Q: The target is the minor tail protein, with this sequence: MSTVRKYRKKPVEIEAIQLGIFNTEAVEEFVGGDLGRHPEGGLVIATLEGPMRASLHDYIIKGVAGEFYPCKPDIFHQTYLEVSE

The starting minibinder is: QSREEKFEKLDRFLEYNLERILQRNGIPFTLDAEIVEDEEFMSKLLSIINTEFPMDEEFQREFIKDFRDFYRAQRR

This is the structural model for those sequences.
């Protein structure tokens, strides 16, 4: 029987870097290789769902399985908090 | 201040200000590889940014190179 149920996501820490004009080398180092450029600006991230454009100021997230994907800044700020170490 | 710190501050400045700067100055909202190659456009953009974020000549050259590289379809 299908019903809507509530679940709590297990707490995990992820790593991410925000794409800027001047840090594309750091982003490429983070993902482990050179990335394609998009003609309207930004980088092309190889994700589990295929190539996706990371636009200026998007966050590039390394997921818990080691996969990379872009995230819009407003969604990132709603979803994650910076941890202190 | 290190170069990395200067670039981080510049990226943050652009995050908060670039769209407004472009809109207020009649510059296209959508930047692409063609527009960033226009010398008149880049000179105007650099002049506006330099008013609020002062850059020496060497830093300005790096800004122009990196800004163009971001919008080009190929790395150079």
């Amino acid at each position: 029987m299908s019903t809507v149920r509530k679940y709590r996501k297990k707490p995990v820490e992820i790593e991410a870097i925000q794409l800027g004009i001047f840090n594309t080398e750091a982003v490429e180092e983070f993902v482990g290789g050179d990335l394609g450029r998009h003609p309207e600006g930004g980088l092309v991230i190889a994700t589990l769902e295929g190539p996706m454009r990371a636009s200026l100021h998007d966050y590039i997230i390394k997921g818990v399985a080691g996969e990379f994907y872009p995230c819009k800044p407003d969604i990132f700020h709603q979803t994650y908090l910076e941890v202190s170490e | 201040q290190s170069r990395e710190e200067k670039f981080e501050k510049l990226d943050r400045f652009l995050e908060y200000n670039l769209e407004r700067i472009l809109q207020r100055n009649g510059i296209p909202f959508t930047l692409d590889a063609e527009i960033v190659e226009d010398e008149e456009f880049m000179s105007k953009l650099l002049s506006i940014i330099n008013t609020e974020f002062p850059m020496d000549e060497e830093f300005q050259r790096e800004f122009i190179k990196d800004f163009r590289d971001f919008y080009r379809a190929q790395r150079r």

A: Every structure and outcome here is a computed prediction, not a measurement.

Q: Does changing the binder with D11->R, F67->M and A73->S make it bind better?

A: No, it is predicted to bind worse, so the start remains the working design. D11, on helix 1, hydrogen-bonds to the backbone of target I21 and F22, while F67, on helix 4, rests on that I21. Loop residue A73 only grazes target R37. Arginine probably cannot replace aspartate as a hydrogen-bond acceptor, but the mutant has no reliable pose to confirm this.

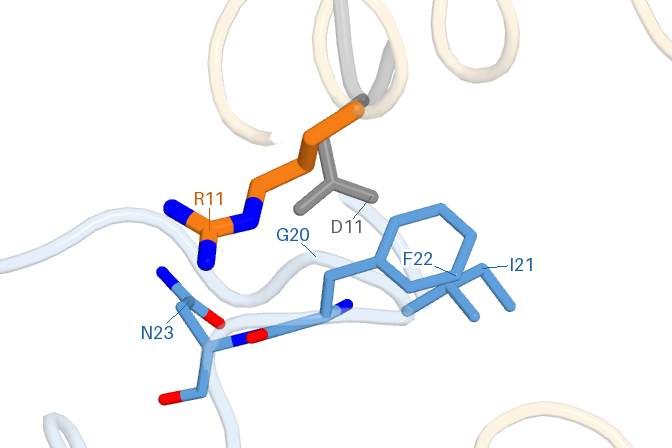
D11->R laid onto the earlier pose near target G20, I21 and F22, with the old side chain gray, the new one orange and target residues blue. Dashes in these pictures mark polar contacts in a single prediction; a bond that most other predictions lack is treated as absent in the text.

Q: With D66->E, D69->E and R72->Q, would you call the binder stronger or weaker?

A: Neither; predicted binding is comparable, and the mutations are not kept. On helix 4, E66 lies against target F22 as D66 does, and the backbone of E69 gains a hydrogen bond to target R37. Loop position 72 still only skims target R37 and H38.

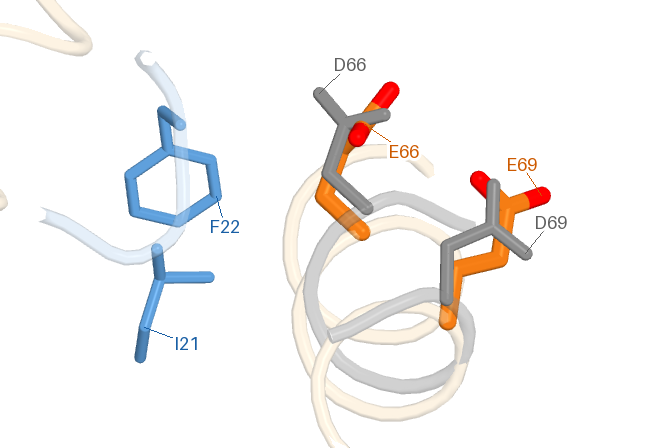
D66->E and D69->E, with target I21 and F22.

Q: Would D66->Y, F70->W and Y71->I be a step backward?

A: Yes, predicted binding worsens sharply. In the working design, F70 nestles among target L19, G20, I21, T24, G41, G42 and L56, with a backbone hydrogen bond to G42. Also on helix 4, D66 meets target F22, and Y71 meets target E40 and G41. Tryptophan may be too large for the pocket, though the mutant cannot be placed with confidence.

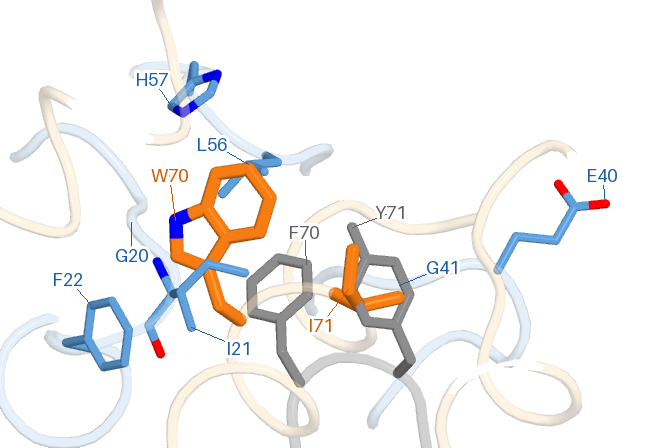
F70->W and Y71->I laid onto the earlier pose near target I21, E40, G41 and L56.

Q: Is a mutant with F7->H, E15->A and Q74->P likely to gain or lose affinity?

A: It is predicted to gain, and becomes the working design. On helix 1, H7 keeps the contact with target F22. A15 gives up glutamate's hydrogen bond to target Q18 but bonds through its backbone to target H57, which binder L18 now also reaches. In the loop, P74 settles against target R37. The small alanine may let helix 1 approach more closely, though any of the three could contribute.

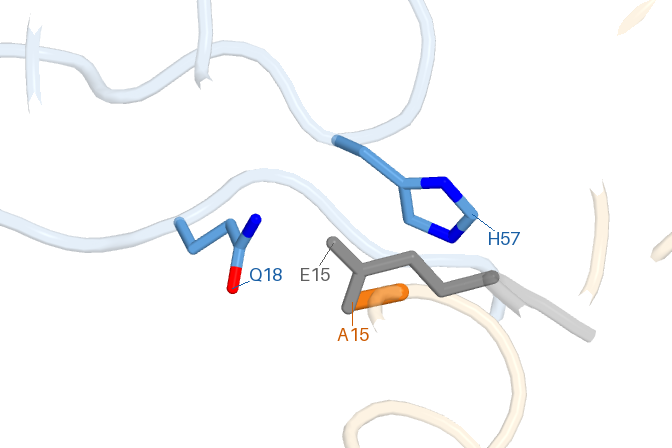
E15->A beside target Q18 and H57.

Q: Do L18->T, D66->L and F70->S improve binding?

A: No, modelled binding is far worse, with no dependable pose. In the working design, L18 touches target H57, D66 touches target F22, and F70 fills the space between target L19, I21, G42 and L56. A small, polar serine would plausibly leave that largely hydrophobic pocket empty.

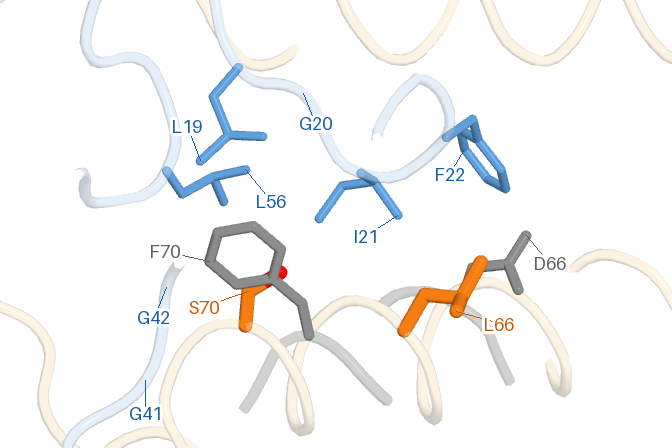
F70->S and D66->L among target L19, I21, F22, G42 and L56.

Q: Would D11->N, L18->M and E62->L give a stronger or weaker binder?

A: Much weaker, by prediction, and its placement is uncertain. L18 normally leans on target H57, while E62, on helix 4, hardly reaches target F22. Asparagine keeps D11's shape but lacks its charge, which could weaken the hydrogen bonds to the backbone of target I21 and F22. The other mutations may share the blame.

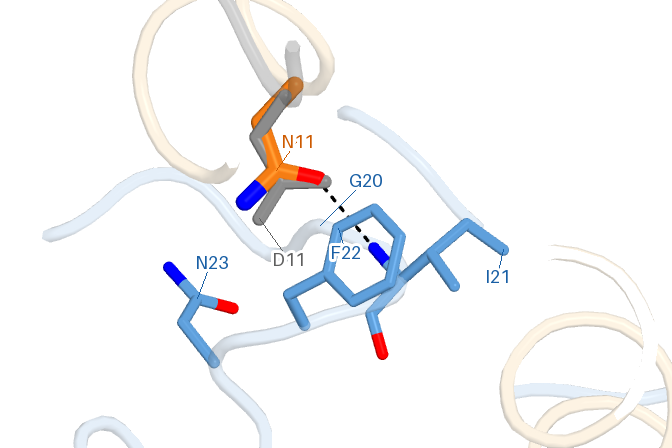
D11->N beside target G20, I21, F22 and N23.

Q: Would H7->F, L14->M and F70->W set the binder back?

A: Yes, predicted binding falls steeply, and no convincing pose emerges. F7 restores the starting residue beside target F22, and L14, on helix 1, only brushes target I21 and H57. Tryptophan at 70 again accompanies a large loss, now with different partners, which strengthens the suspicion that it crowds the pocket.

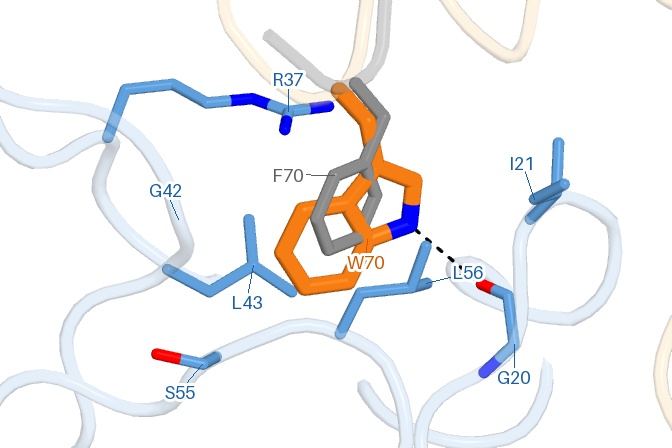
F70->W among target I21, R37, G42 and L56.

Q: Assess whether H7->I, L14->H and A15->H are likely to gain or lose affinity.

A: A large loss is expected. These helix 1 positions face target F22, I21 and H57. Histidine at 15 may be too bulky where alanine sits against H57, and at 14 it puts a polar ring near a hydrophobic patch. Without a trustworthy pose, both ideas remain inferences.

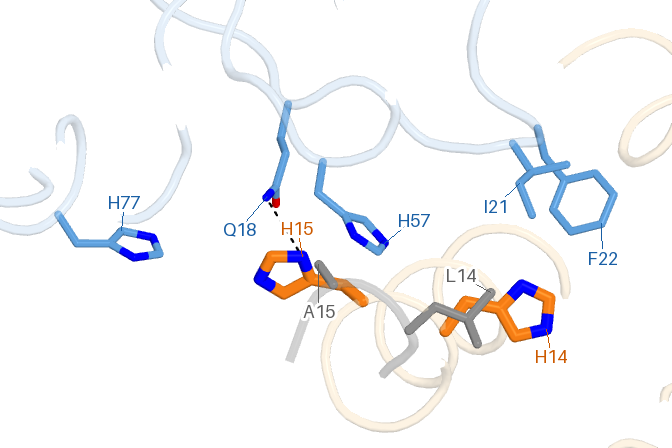
A15->H and L14->H near target Q18, I21, F22 and H57.

Q: Do E19->D, F59->L and F67->M make it bind better?

A: Yes, predicted binding goes up, and this becomes the working design. M67 keeps the contact with target I21 and adds target L56, perhaps because a flexible chain fits between them better than a ring. Binder position 19 has no lasting contact, and 59 still only grazes target F22. Nearby, E62 gains target F22 and D66 gains target I21, while F63 leaves F22. F67->M also appears in the losing mutant with D11->R, so it is no guarantee alone.

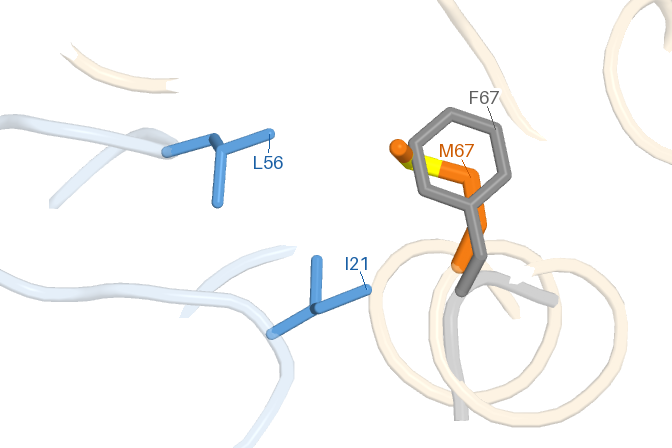
F67->M beside target I21 and L56.

Q: If H7->Y, L14->K and M67->I were made, would the result be stronger or weaker?

A: Far weaker in the prediction, with no settled pose. Lysine would bring a charge near hydrophobic target I21, branched isoleucine may not span target I21 and L56 as methionine does, and tyrosine adds bulk against target F22. Their effects cannot be separated.

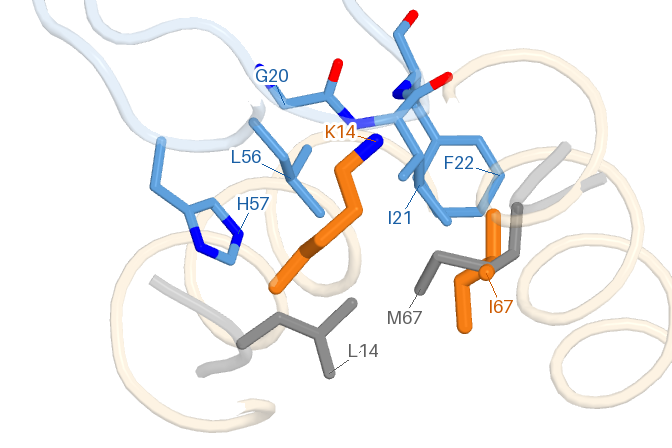
M67->I and L14->K laid onto the earlier pose near target I21, F22, L56 and H57.

Q: Would E62->A, D66->A and A73->P be a step backward?

A: No, a predicted step forward, and all three join the working design. A62 still meets target F22, and A66 both I21 and F22, so the benefit may come from removing carboxylates from a hydrophobic surface. P73 touches target P39 less than alanine does. Elsewhere, L14 gains target I21 and Y71 gains target G41, while F70 loses target S55.

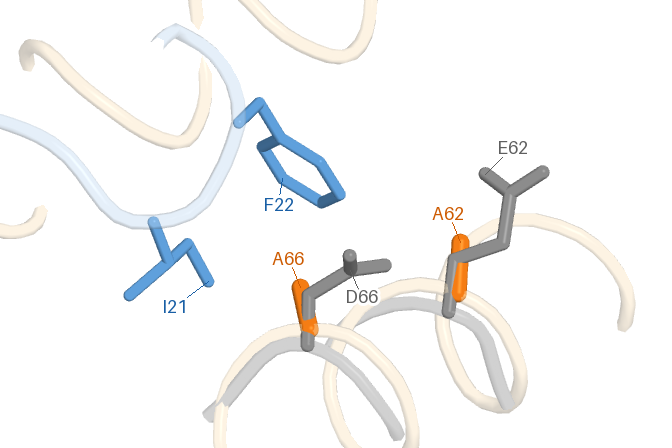
D66->A and E62->A beside target I21 and F22.

Q: Are A33->S, E34->D and E40->D in the binder likely to raise or lower affinity?

A: Likely neither; predicted affinity holds, and the working design stays. These positions on helices 2 and 3 make no persistent contact with the target before or after.

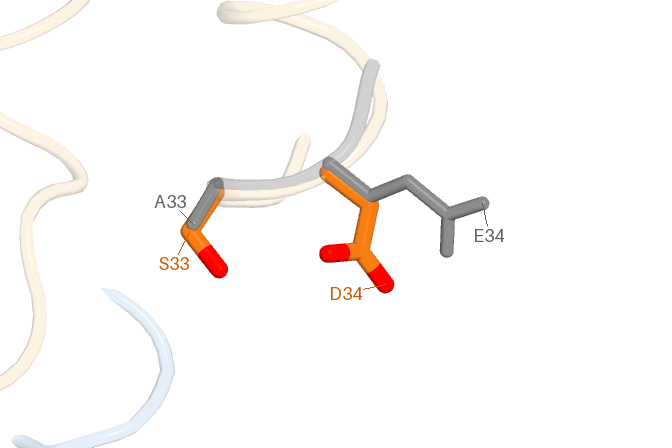
A33->S and E34->D, with no target residue close enough to draw.

Q: Does the binder do better with H7->I, L18->M and A62->Y?

A: No, it is predicted to bind far worse. I7 and M18 keep their respective contacts with target F22 and H57, but Y62 scarcely meets F22. The unchanged D11 loses its contact with target G20 and its hydrogen bonds to the backbone of I21 and F22. The new side chains may shift the binder enough to dislodge that anchor.

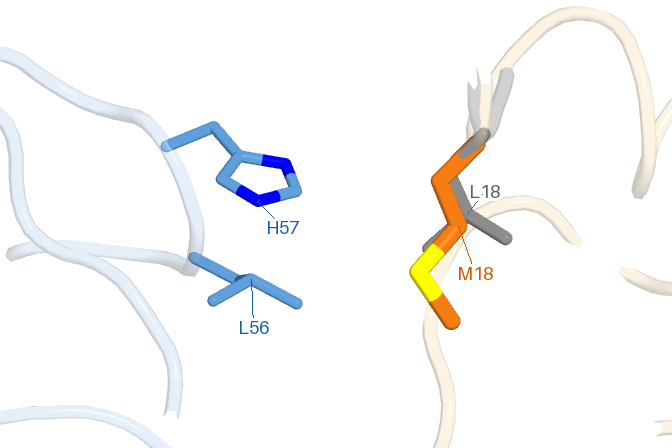
L18->M beside target L56 and H57.

Q: Would you call a mutant with H7->F, P73->A and P74->Q stronger or weaker?

A: Weaker, as modelled. All three restore starting residues. F7 still lies on target F22 and position 73 remains marginal, but Q74 loses proline's hold on target R37 and P39. That lost packing, perhaps with a floppier loop, could explain the drop.

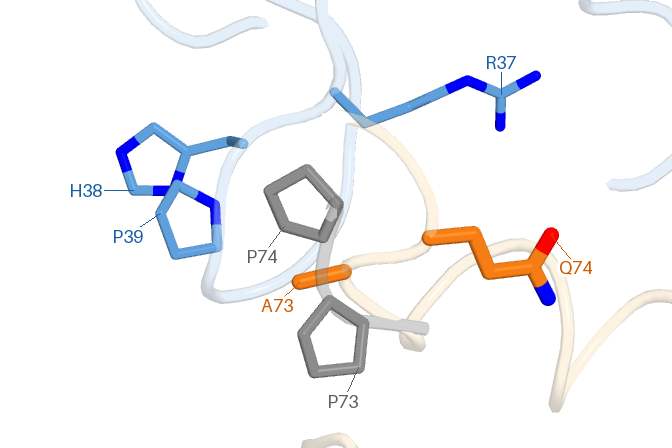
P74->Q and P73->A near target R37, H38 and P39.

Q: Would L10->I, L31->F and F70->R be a setback?

A: Yes, a large one for predicted binding. I10, on helix 1, keeps target F22, and loop position 31 stays peripheral. R70 hydrogen-bonds to target T24 and the backbone of G20 and I21, but gives up packing against I21 and L56. L14 and A66 also lose target I21, and A15 loses its bond to target H57. The new polar bonds apparently do not repay the lost hydrophobic fit.

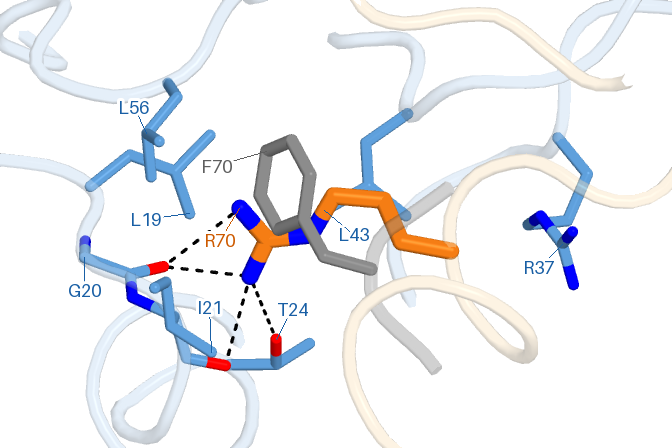
F70->R among target L19, G20, I21, T24 and L43.

Q: Assess whether L10->H, F70->L and P73->A would gain or lose affinity.

A: They are predicted to lose a great deal. H10 still meets target F22, though with a more polar side chain, and A73 drifts off target P39. L70 keeps the backbone bond to target G42 and touches L43 and L56, but loses L19 and I21. Hydrophobicity without the ring's reach may be insufficient here.

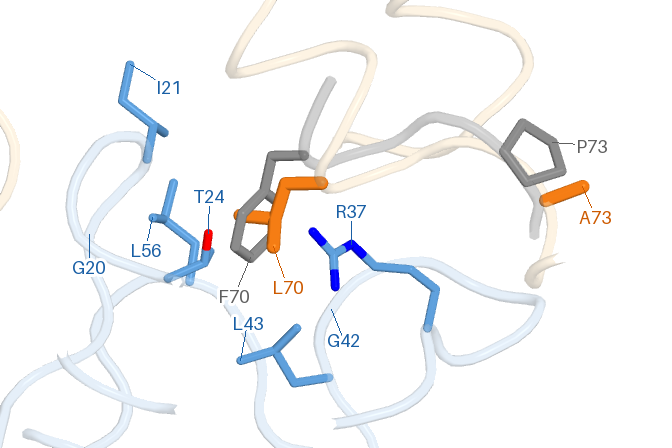
F70->L and P73->A, with target I21, G42, L43 and L56.

Q: Do binder mutations E4->K, F29->T and E40->D improve binding?

A: No, computed binding stays about the same, and they are not kept. These sites, on helix 1, a loop and helix 3, form no stable target contact with either the old or new residues.

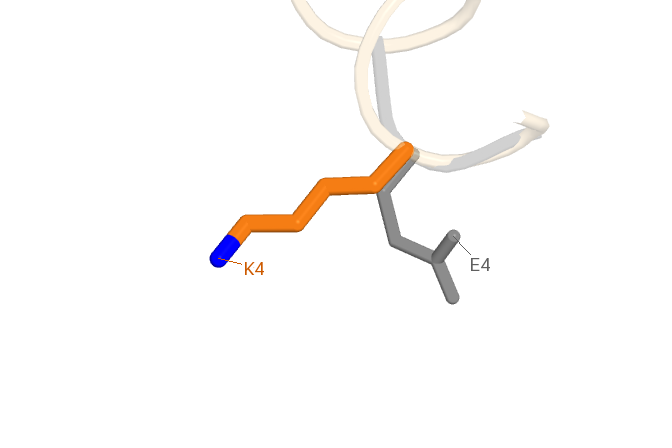
E4->K, with no target residue near enough to show.

Q: With L31->A, A66->R and F70->L, is the binder stronger or weaker?

A: Much weaker, the prediction says, and the pose is unresolved. L31 only skims target E40, so suspicion falls on helix 4. Arginine brings bulk and charge to target I21 and F22, and leucine may again underfill the pocket that F70 occupies.

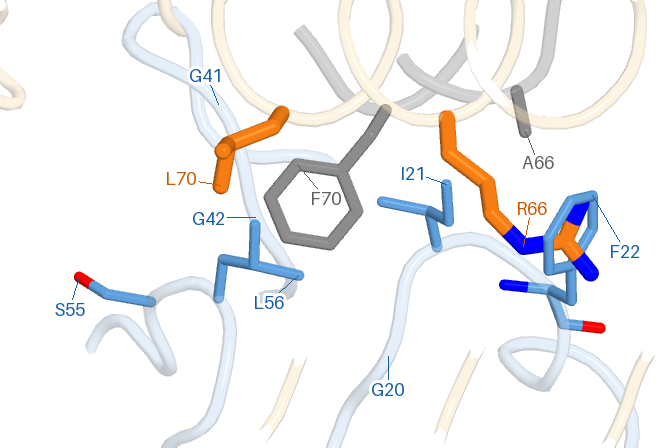
F70->L and A66->R laid onto the earlier pose near target I21, F22, G42 and L56.

Q: Would A66->G, F70->Y and P74->V be a step backward?

A: Yes, modelled binding worsens greatly. Y70 adds hydrogen bonds to target R37 and the backbone of A54 and L56, but loses I21. G66 largely lets go of target I21 and F22, F63 also loses I21, and A15 loses its bond to target H57. V74 keeps target R37 and P39 and adds H38. The hydroxyl may reposition the ring while glycine loosens the helix, leaving I21 poorly covered.

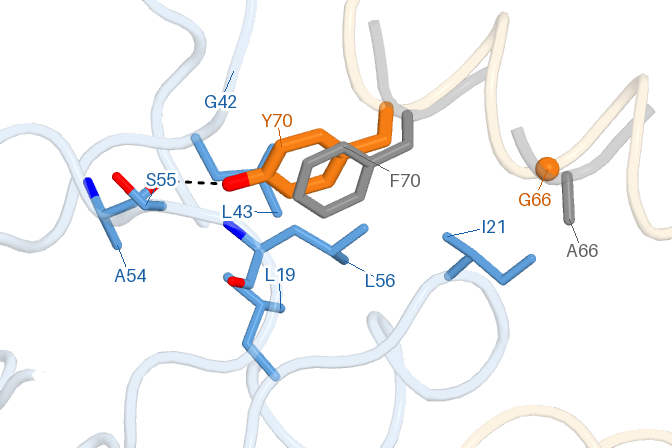
F70->Y and A66->G among target L19, I21, G42, A54 and L56.

Q: Which design comes out best overall?

A: The working design carrying F7->H, E15->A, E19->D, F59->L, E62->A, D66->A, F67->M, A73->P and Q74->P. It is predicted to bind far better than the start, with a confidently modelled interface. Its sequence is: QSREEKHEKLDRFLAYNLDRILQRNGIPFTLDAEIVEDEEFMSKLLSIINTEFPMDEELQRAFIKAMRDFYRPPRR

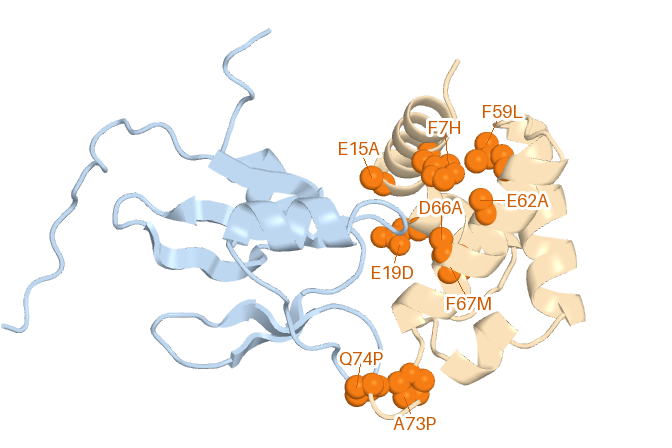
The whole final complex, with the target pale blue, the binder pale orange and side chains that differ from the start as orange spheres.

Q: What does this target want from a binder?

A: The predictions favor two anchors. Phenylalanine at binder position 70 fills the pocket formed by target L19, I21, G42 and L56, bonding backbone to backbone with G42. Aspartate at 11 hydrogen-bonds to the backbone of target I21 and F22. Every mutant replacing either fares worse, although each carries other mutations too.

Around these, they favor close, mostly nonpolar cover for target I21 and F22, supplied by binder H7, L10, L14, F63 and M67, with small alanines at 62 and 66. Binder A15 and L18 suit target H57, Y71 rests on target G41, and P74 lies against target R37 and P39.

They argue against larger, smaller or more polar replacements for F70, bulky residues at 15 and 62, polar or charged ones at 14, and arginine or glycine at 66. Changes confined to positions away from the interface make little difference, and extra hydrogen bonds do not appear worth sacrificing the packing around target I21.